Scientist: The target is a phosphonate transporter from Spirochaetota, or possibly one domain of it: MNFSDLDLFEKLIIASDDDLDAVNFGIIGINNQNNVVIYNKAEEEYSSYHRNSVVGKNLFLDIAPCMNNYMVALKFEERDSFDETIPYVLSFKVKPAPVQLRLIKKDGNGFVLIKKG

The starting minibinder is: MTMNERVMDIMQILNDAYFTGEYTLEQLDALEKEANELLEMVEQRRRQGRMTKMTEVNEINLKDSLAIVDTLYERLAQ

A model of the two together, with the target as the first chain:
Amino acid sequence: MNFSDLDLFEKLIIASDDDLDAVNFGIIGINNQNNVVIYNKAEEEYSSYHRNSVVGKNLFLDIAPCMNNYMVALKFEERDSFDETIPYVLSFKVKPAPVQLRLIKKDGNGFVLIKKG
Amino acid sequence: MTMNERVMDIMQILNDAYFTGEYTLEQLDALEKEANELLEMVEQRRRQGRMTKMTEVNEINLKDSLAIVDTLYERLAQ
């Protein structure tokens, strides 16, 4: 499965943990309360957080406060369905770096997908 | 405006500036000044024992915003 797939949401919801860990982009899955339920290997490497310390916590309050803003968190709070890709600046380890964020919400399932570059 | 709203505005402005390259030294100076004023408000809340989860989020985002400001200053100096 690829970052730009038009049917990416459908692939994500049926993917195994091994499938999610095989891709080269970050995958964060959240429930309707914005608590993390999926955190793949690529995202562990980007953030230096281990998934065991992330799952069950609030994405925007506890794990990625840099996304708690109008561009990301507000969409998940105000809308029930969307699939949008935006350019975004993340602070990786002290230096800001550009990424593409793909933000998906559908049927109470949310995803934040992170492609470096 | 609340602290939360001011922090969110700074983050949006800096994200847009990073990708468009459209900003001035005066704008960076103003954003840096506001971010530092908000960080002083965070420190006042800490000293008063009034830190909340959102105040912690705002502090992290303000520090990240100052790192973006530094990057944008470096671009102007080149």
């Amino acid at each position: 499965m690829n970052f730009s797939d038009l049917d990416l949401f459908e692939k994500l919801i049926i993917a195994s943990d091994d499938d999610l860990d095989a891709v080269n982009f970050g995958i964060i899955g959240i429930n309707n309360q914005n608590n993390v339920v999926i955190y793949n290997k690529a995202e562990e490497e980007y953030s230096s957080y281990h998934r065991n310390s992330v799952v069950g916590k609030n994405l925007f309050l506890d794990i990625a406060p840099c996304m708690n803003n109008y561009m990301v968190a507000l969409k998940f709070e105000e809308r029930d369905s969307f699939d949008e890709t935006i350019p975004y600046v993340l602070s990786f380890k002290v230096k800001p770096a550009p990424v593409q964020l793909r933000l998906i919400k559908k049927d109470g399932n949310g995803f934040v997908l992170i492609k470096k570059g | 405006m609340t602290m939360n709203e001011r922090v969110m505005d700074i983050m949006q402005i800096l994200n847009d500036a990073y990708f468009t390259g459209e900003y001035t030294l005066e704008q960076l100076d103003a954003l840096e000044k506001e971010a530092n004023e908000l960080l002083e408000m965070v420190e006042q809340r800490r000293r008063q024992g009034r830190m909340t989860k959102m105040t912690e989020v705002n502090e992290i985002n303000l520090k990240d915003s100052l790192a973006i400001v530094d990057t944008l200053y470096e671009r102007l100096a080149q």

Colleague: All structures and binding effects here come from computer prediction, not laboratory measurement.

Scientist: The first trial makes p.Asp9Asn, p.Phe19Met and p.Ile60Leu in the binder. On helix 1, Asp9 grazes target Tyr70, and Phe19 lies against target Pro87, Tyr88, Val89 and Pro98. On helix 3, Ile60 meets target Pro65. How well does this variant bind?

Colleague: Probably far less well, and no reliable complex emerges. Losing the flat ring against that hydrophobic strand surface is a plausible cause, though the mutations cannot be separated. The starting design remains the parent sequence.

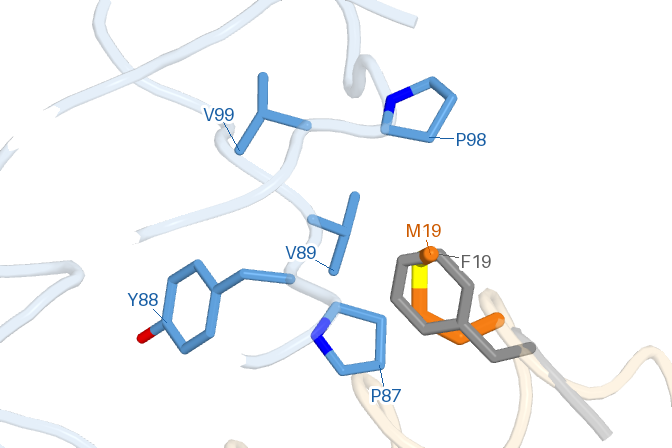
Binder p.Phe19Met beside target Pro87, Tyr88, Val89 and Pro98, with the old side chain gray, the new one orange and target residues blue. Each close-up shows one of several predicted models, with close polar atoms joined by dashes; the text follows the consensus of the predictions, so the two can differ.

Scientist: Next, p.Asp9Asn comes with p.Tyr18Trp and p.Lys53Tyr. Tyr18, on helix 1, rests on target Val89 and Pro98. Lys53, on helix 3, touches target Leu61 and forms a salt bridge with target Asp62. Do these mutations make the binder less effective?

Colleague: Yes, the prediction is much worse, with no dependable placement, so they are dropped. Tyrosine cannot keep the salt bridge, and tryptophan may be too bulky.

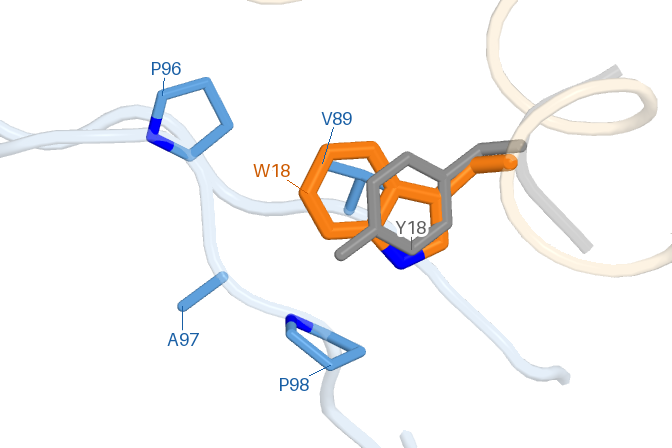
Binder p.Tyr18Trp near target Val89, Pro96 and Pro98.

Scientist: Take p.Asn15Ser with p.Phe19Val. Asn15, on helix 1, contacts target Met71 and Tyr88 and hydrogen-bonds to the target backbone at Pro87 and Val89, residues that Phe19 also covers. What is the predicted consequence?

Colleague: Decline, and a steep one, leaving the binding arrangement uncertain. Serine may be too short for those hydrogen bonds, and valine too small to replace the ring. Neither is kept.

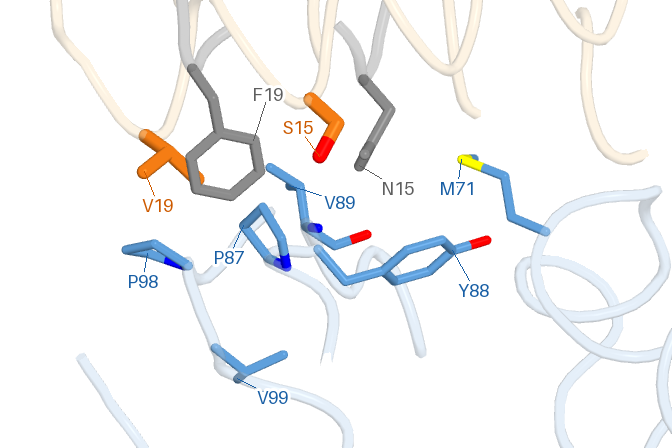
Binder p.Asn15Ser and p.Phe19Val by target Met71, Pro87, Tyr88, Val89 and Pro98.

Scientist: What would you expect from p.Lys53Arg alone, at the lysine that meets target Leu61 and Asp62?

Colleague: Expect weaker binding, so lysine stays. Arginine keeps both the Leu61 contact and the salt bridge, so the contacts don't explain the loss.

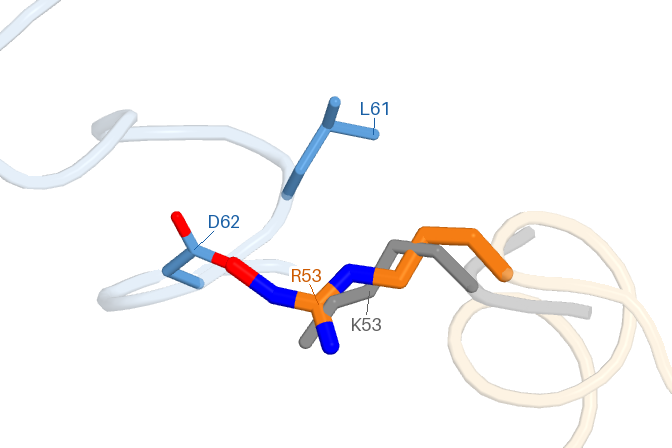
Binder p.Lys53Arg with target Leu61 and Asp62.

Scientist: After p.Tyr18Phe, which removes the hydroxyl from the ring on target Val89 and Pro98, how well does it bind?

Colleague: Probably about as well as before. Phenylalanine touches the same residues, suggesting that the ring does the work and the hydroxyl is dispensable. The parent sequence is unchanged.

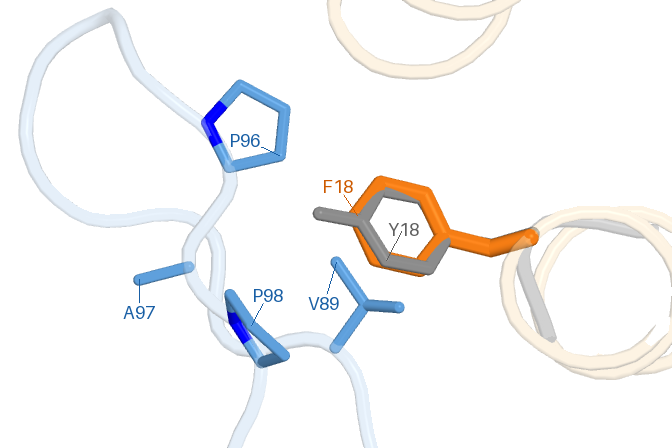
Binder p.Tyr18Phe against target Val89, Pro96 and Pro98.

Scientist: This trial combines p.Phe19Trp, p.Val57Met and p.Ile60Trp. Phe19 covers the target's strand patch. Val57, on helix 3, touches target Leu61, Pro65 and Asn68, and Ile60 shares that proline. Is the result less effective?

Colleague: Yes, far less by prediction, and the binder finds no convincing position. All three side chains grow, which might push the helices off the target. They are discarded.

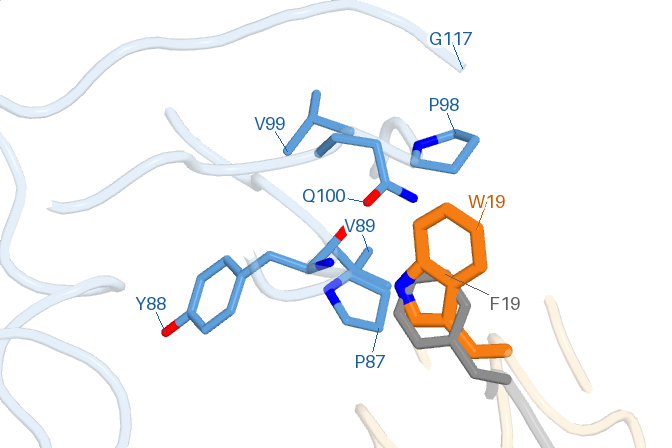
Binder p.Phe19Trp near target Pro87, Tyr88, Val89 and Pro98.

Scientist: Now p.Glu5Phe, p.Asp9Thr and p.Lys53Tyr. Glu5, on helix 1, has no lasting target contact, Asp9 skims target Tyr70, and Lys53 pairs with target Asp62. A verdict on the effect?

Colleague: Decline, predicted to be severe, with no trustworthy complex. Since the other two positions hardly engage the target, the lost salt bridge is my suspect, though it isn't tested alone. Nothing carries forward.

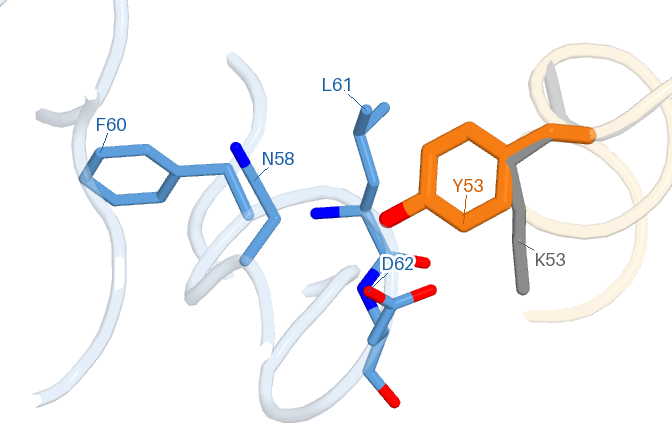
Binder p.Lys53Tyr, overlaid on the parent sequence's pose, near target Phe60, Leu61 and Asp62.

Scientist: What would you expect from p.Asp9Glu, p.Gln12Asn and p.Asn15Trp? Asp9 brushes target Tyr70, Gln12 on helix 1 leans on target Met71, and Asn15 bonds to the target's strand backbone.

Colleague: Expect much weaker binding, with the docking unresolved. Tryptophan cannot reproduce the amide's hydrogen bonding and may crowd the site, although its companions could contribute. The starting design stands.

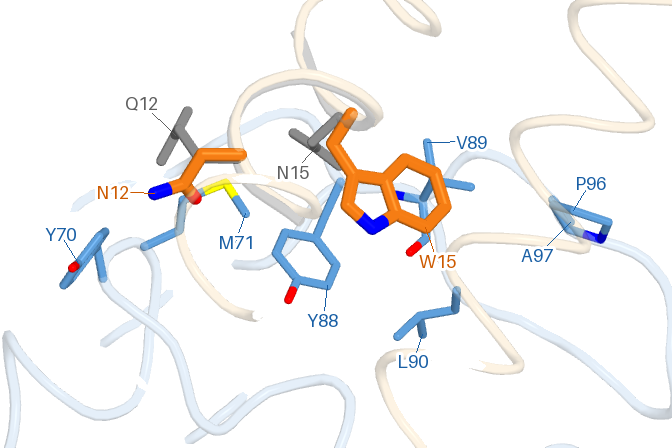
Binder p.Asn15Trp and p.Gln12Asn, overlaid on the parent sequence's pose, near target Tyr70, Met71, Tyr88 and Val89.

Scientist: Here p.Tyr18Phe, over target Val89 and Pro98, joins p.Asp64Ile and p.Ala67Ile on helix 3. Asp64 touches target Ser91, and Ala67 touches target Pro96. How well does that bind?

Colleague: Probably better, and it becomes the parent sequence. Phe18 keeps the ring contacts, Ile64 reaches target Cys66 as well as Ser91, and Ile67 sits on Pro96. Because p.Tyr18Phe alone is neutral, the gain likely comes from one or both isoleucines, perhaps by burying more nonpolar surface.

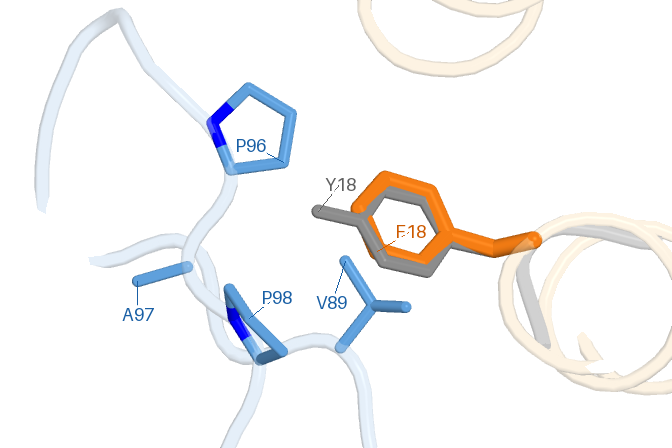
Binder p.Tyr18Phe beside target Val89, Pro96 and Pro98.

Scientist: Ile68, on helix 3, nestles against target Val89 and Pro96. Does p.Ile68Thr make the binder less effective?

Colleague: Yes, binding is predicted to weaken. Threonine loses Val89 and only grazes Pro96, probably because it is too small and polar for this hydrophobic spot. Isoleucine stays.

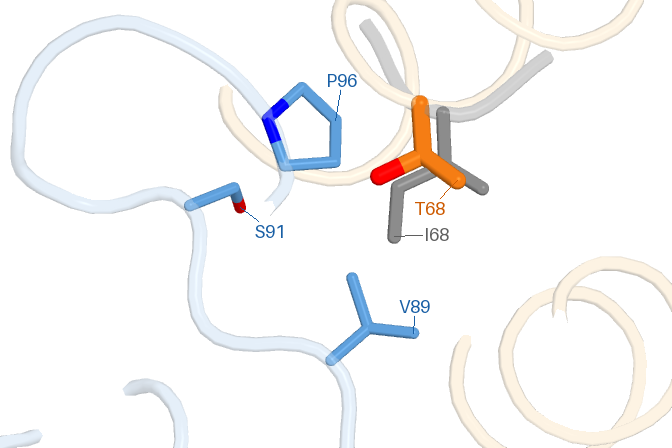
Binder p.Ile68Thr near target Val89, Ser91 and Pro96.

Scientist: Consider p.Met8Asn with p.Ile64His. Met8, on helix 1, lies along the target loop at Asn69 and Tyr70, while Ile64 touches target Cys66 and Ser91. The predicted consequence?

Colleague: Improvement, and both enter the parent sequence. Asn8 keeps the loop contacts and adds a hydrogen bond to the Tyr70 backbone, while His64 retains only Ser91. Target Pro96 gains contact with binder Phe18 and loses it with Ile68. The hydrogen bond is an appealing explanation, but neither mutation is isolated.

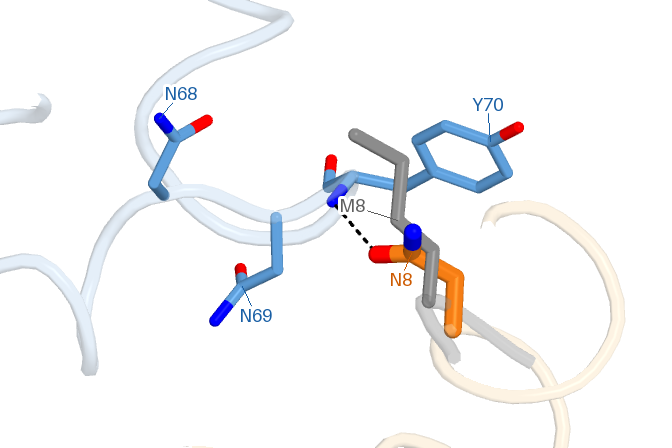
Binder p.Met8Asn at target Asn68, Asn69 and Tyr70.

Scientist: What would you expect from p.His64Asp, restoring the original residue opposite target Ser91?

Colleague: Expect roughly unchanged binding. Aspartate also touches Ser91, and binder Ile68 regains target Pro96. Histidine stays, but seems to offer nothing special. That hints that Asn8 and Ile67 account for the earlier gains.

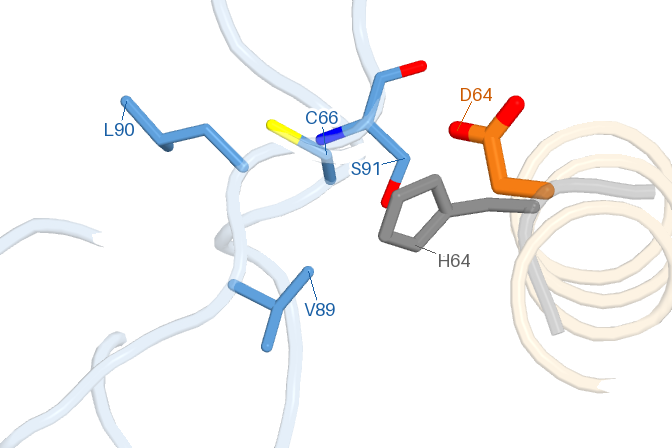
Binder p.His64Asp near target Cys66, Val89 and Ser91.

Scientist: Next come p.Asn8Met, p.Val42Ile and p.His64Glu. Asn8 bonds to the backbone of target Tyr70, Val42 on helix 2 has no stable target contact, and His64 meets target Ser91. How well does it bind?

Colleague: Probably far less well, so the parent sequence holds. Met8 still touches the loop but loses the hydrogen bond, Ile42 stays off the interface, and Glu64 keeps Ser91. Binder Met11 and Asn61 gain contact with target Cys66, and binder Val57 with target Leu61, without rescuing it. The missing hydrogen bond is a likely contributor.

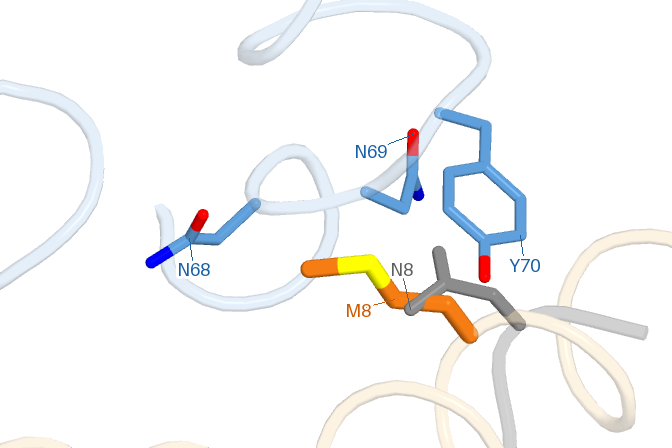
Binder p.Asn8Met beside target Asn68, Asn69 and Tyr70.

Scientist: Suppose p.Asn8Met and p.His64Asp, at those same target Tyr70 and Ser91 contacts, accompany p.Ile67Gly, where isoleucine rests on target Pro96. Is that less effective?

Colleague: Yes, much less in the predictions, and it is set aside. The Tyr70 hydrogen bond disappears, and Asp64 keeps Ser91. Gly67 scarcely reaches Pro96, which binder Thr71 loses and Ile68 regains. Binder Met11 and Asn61 again pick up target Cys66. As p.His64Asp alone is neutral, suspicion falls on the lost bond and on glycine, which removes packing and tends to destabilize helices.

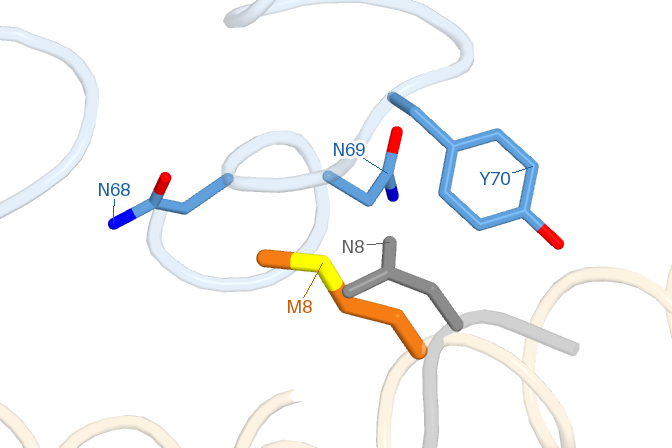
Binder p.Asn8Met next to target Asn68, Asn69 and Tyr70.

Scientist: Take p.Asn8Asp with p.Phe18Arg. Asn8 holds the target's Tyr70 backbone, and Phe18 spans target Val89, Pro96 and Pro98. One word?

Colleague: Decline, a large one by prediction, with no credible bound arrangement. Aspartate lacks the amide's hydrogen-bond donor, and arginine brings charge to a nonpolar patch. Either could be responsible, and neither is kept.

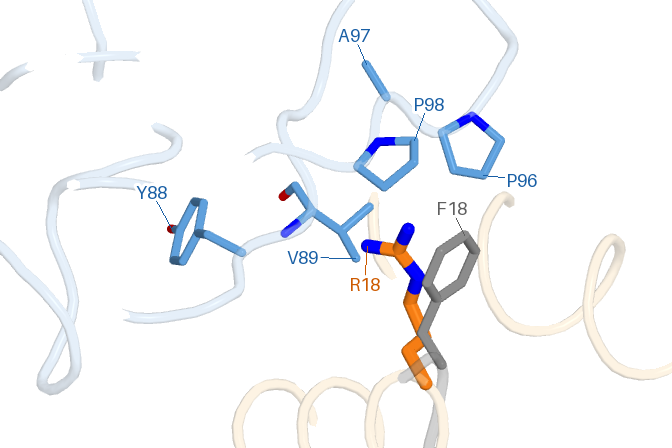
Binder p.Phe18Arg, overlaid on the parent sequence's pose, near target Val89, Pro96 and Pro98.

Scientist: What would you expect from p.Glu5Asp with p.Ile68Phe? Glu5 now just skims target Tyr70, and Ile68 contacts target Val89.

Colleague: Expect about the same binding. Asp5 hydrogen-bonds to Tyr70, and Phe68 covers both Val89 and target Pro96, but binder Phe18 and Ile67 lose that proline. The gains and losses may cancel. The parent sequence stays.

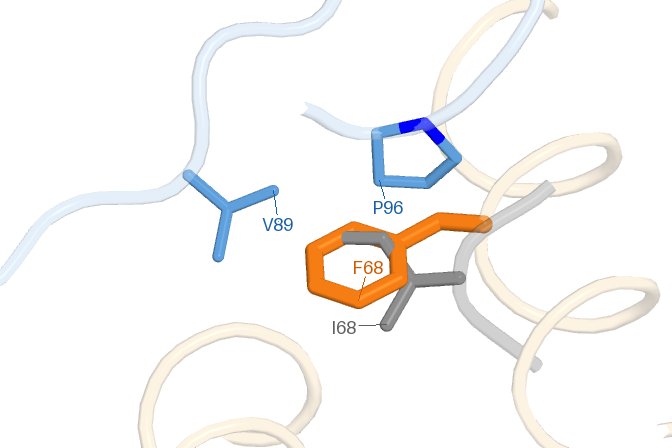
Binder p.Ile68Phe against target Val89 and Pro96.

Scientist: Met11, on helix 1, touches target Asn69. After p.Met11Gln, how well does the binder bind?

Colleague: Probably better, and the mutation is kept. Gln11 still touches Asn69, and binder Ile68 recovers target Pro96. A polar amide may suit that loop asparagine, but no new hydrogen bond appears, so the contacts explain little.

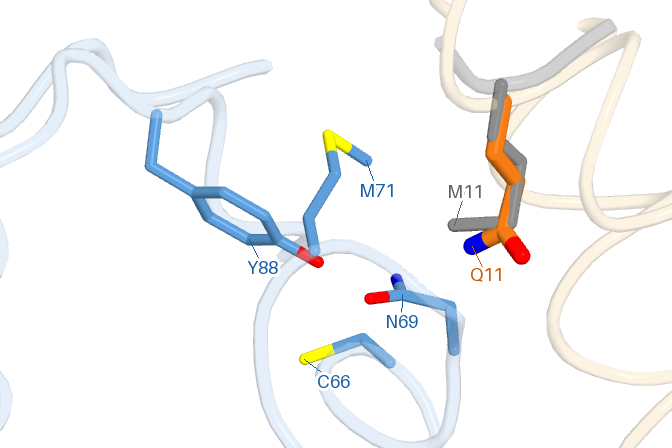
Binder p.Met11Gln among target Cys66, Asn69, Met71 and Tyr88.

Scientist: Which design comes out best overall?

Colleague: That one, carrying p.Met8Asn, p.Met11Gln, p.Tyr18Phe, p.Asp64His and p.Ala67Ile. It is predicted to bind far better than the starting design, with a confidently modelled interface.

Its sequence is: MTMNERVNDIQQILNDAFFTGEYTLEQLDALEKEANELLEMVEQRRRQGRMTKMTEVNEINLKHSLIIVDTLYERLAQ

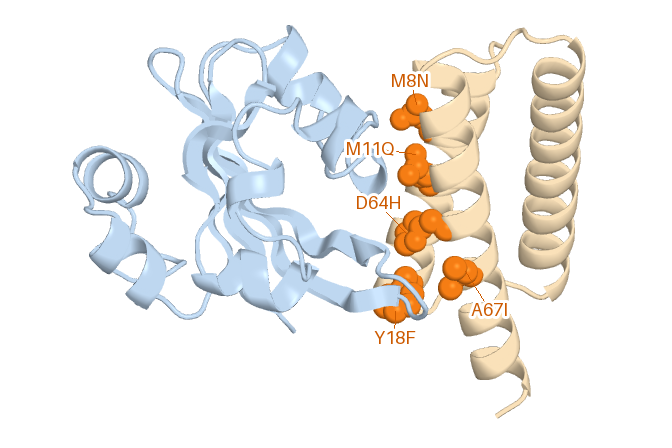
The final complex, with the target pale blue, the binder pale orange and side chains that differ from the start as orange spheres.

Scientist: What does this target want from a binder?

Colleague: The predictions favor amides along helix 1, facing the target's loop and strand backbone. Binder Asn8 bonds to target Tyr70, Gln11 meets Asn69, Gln12 meets Met71, and Asn15 bonds to Pro87 and Val89.

They favor hydrophobic cover for target Val89, Pro96 and Pro98, supplied by binder Phe18, Phe19, Ile67 and Ile68. Tyrosine also serves at 18, and phenylalanine appears tolerated at 68. On helix 3, binder Val57, Ile60 and Asn61 hold target Pro65, and Lys53 pairs with target Asp62. Position 64 accepts histidine or aspartate equally.

The clearest things to avoid are arginine at 53 and threonine at 68, each predicted to weaken binding alone. The predictions also discourage replacing Asn8, Asn15 or Phe19, putting tyrosine at 53 or glycine at 67, and using tryptophan or arginine at 18, though those warnings rest on combined mutations.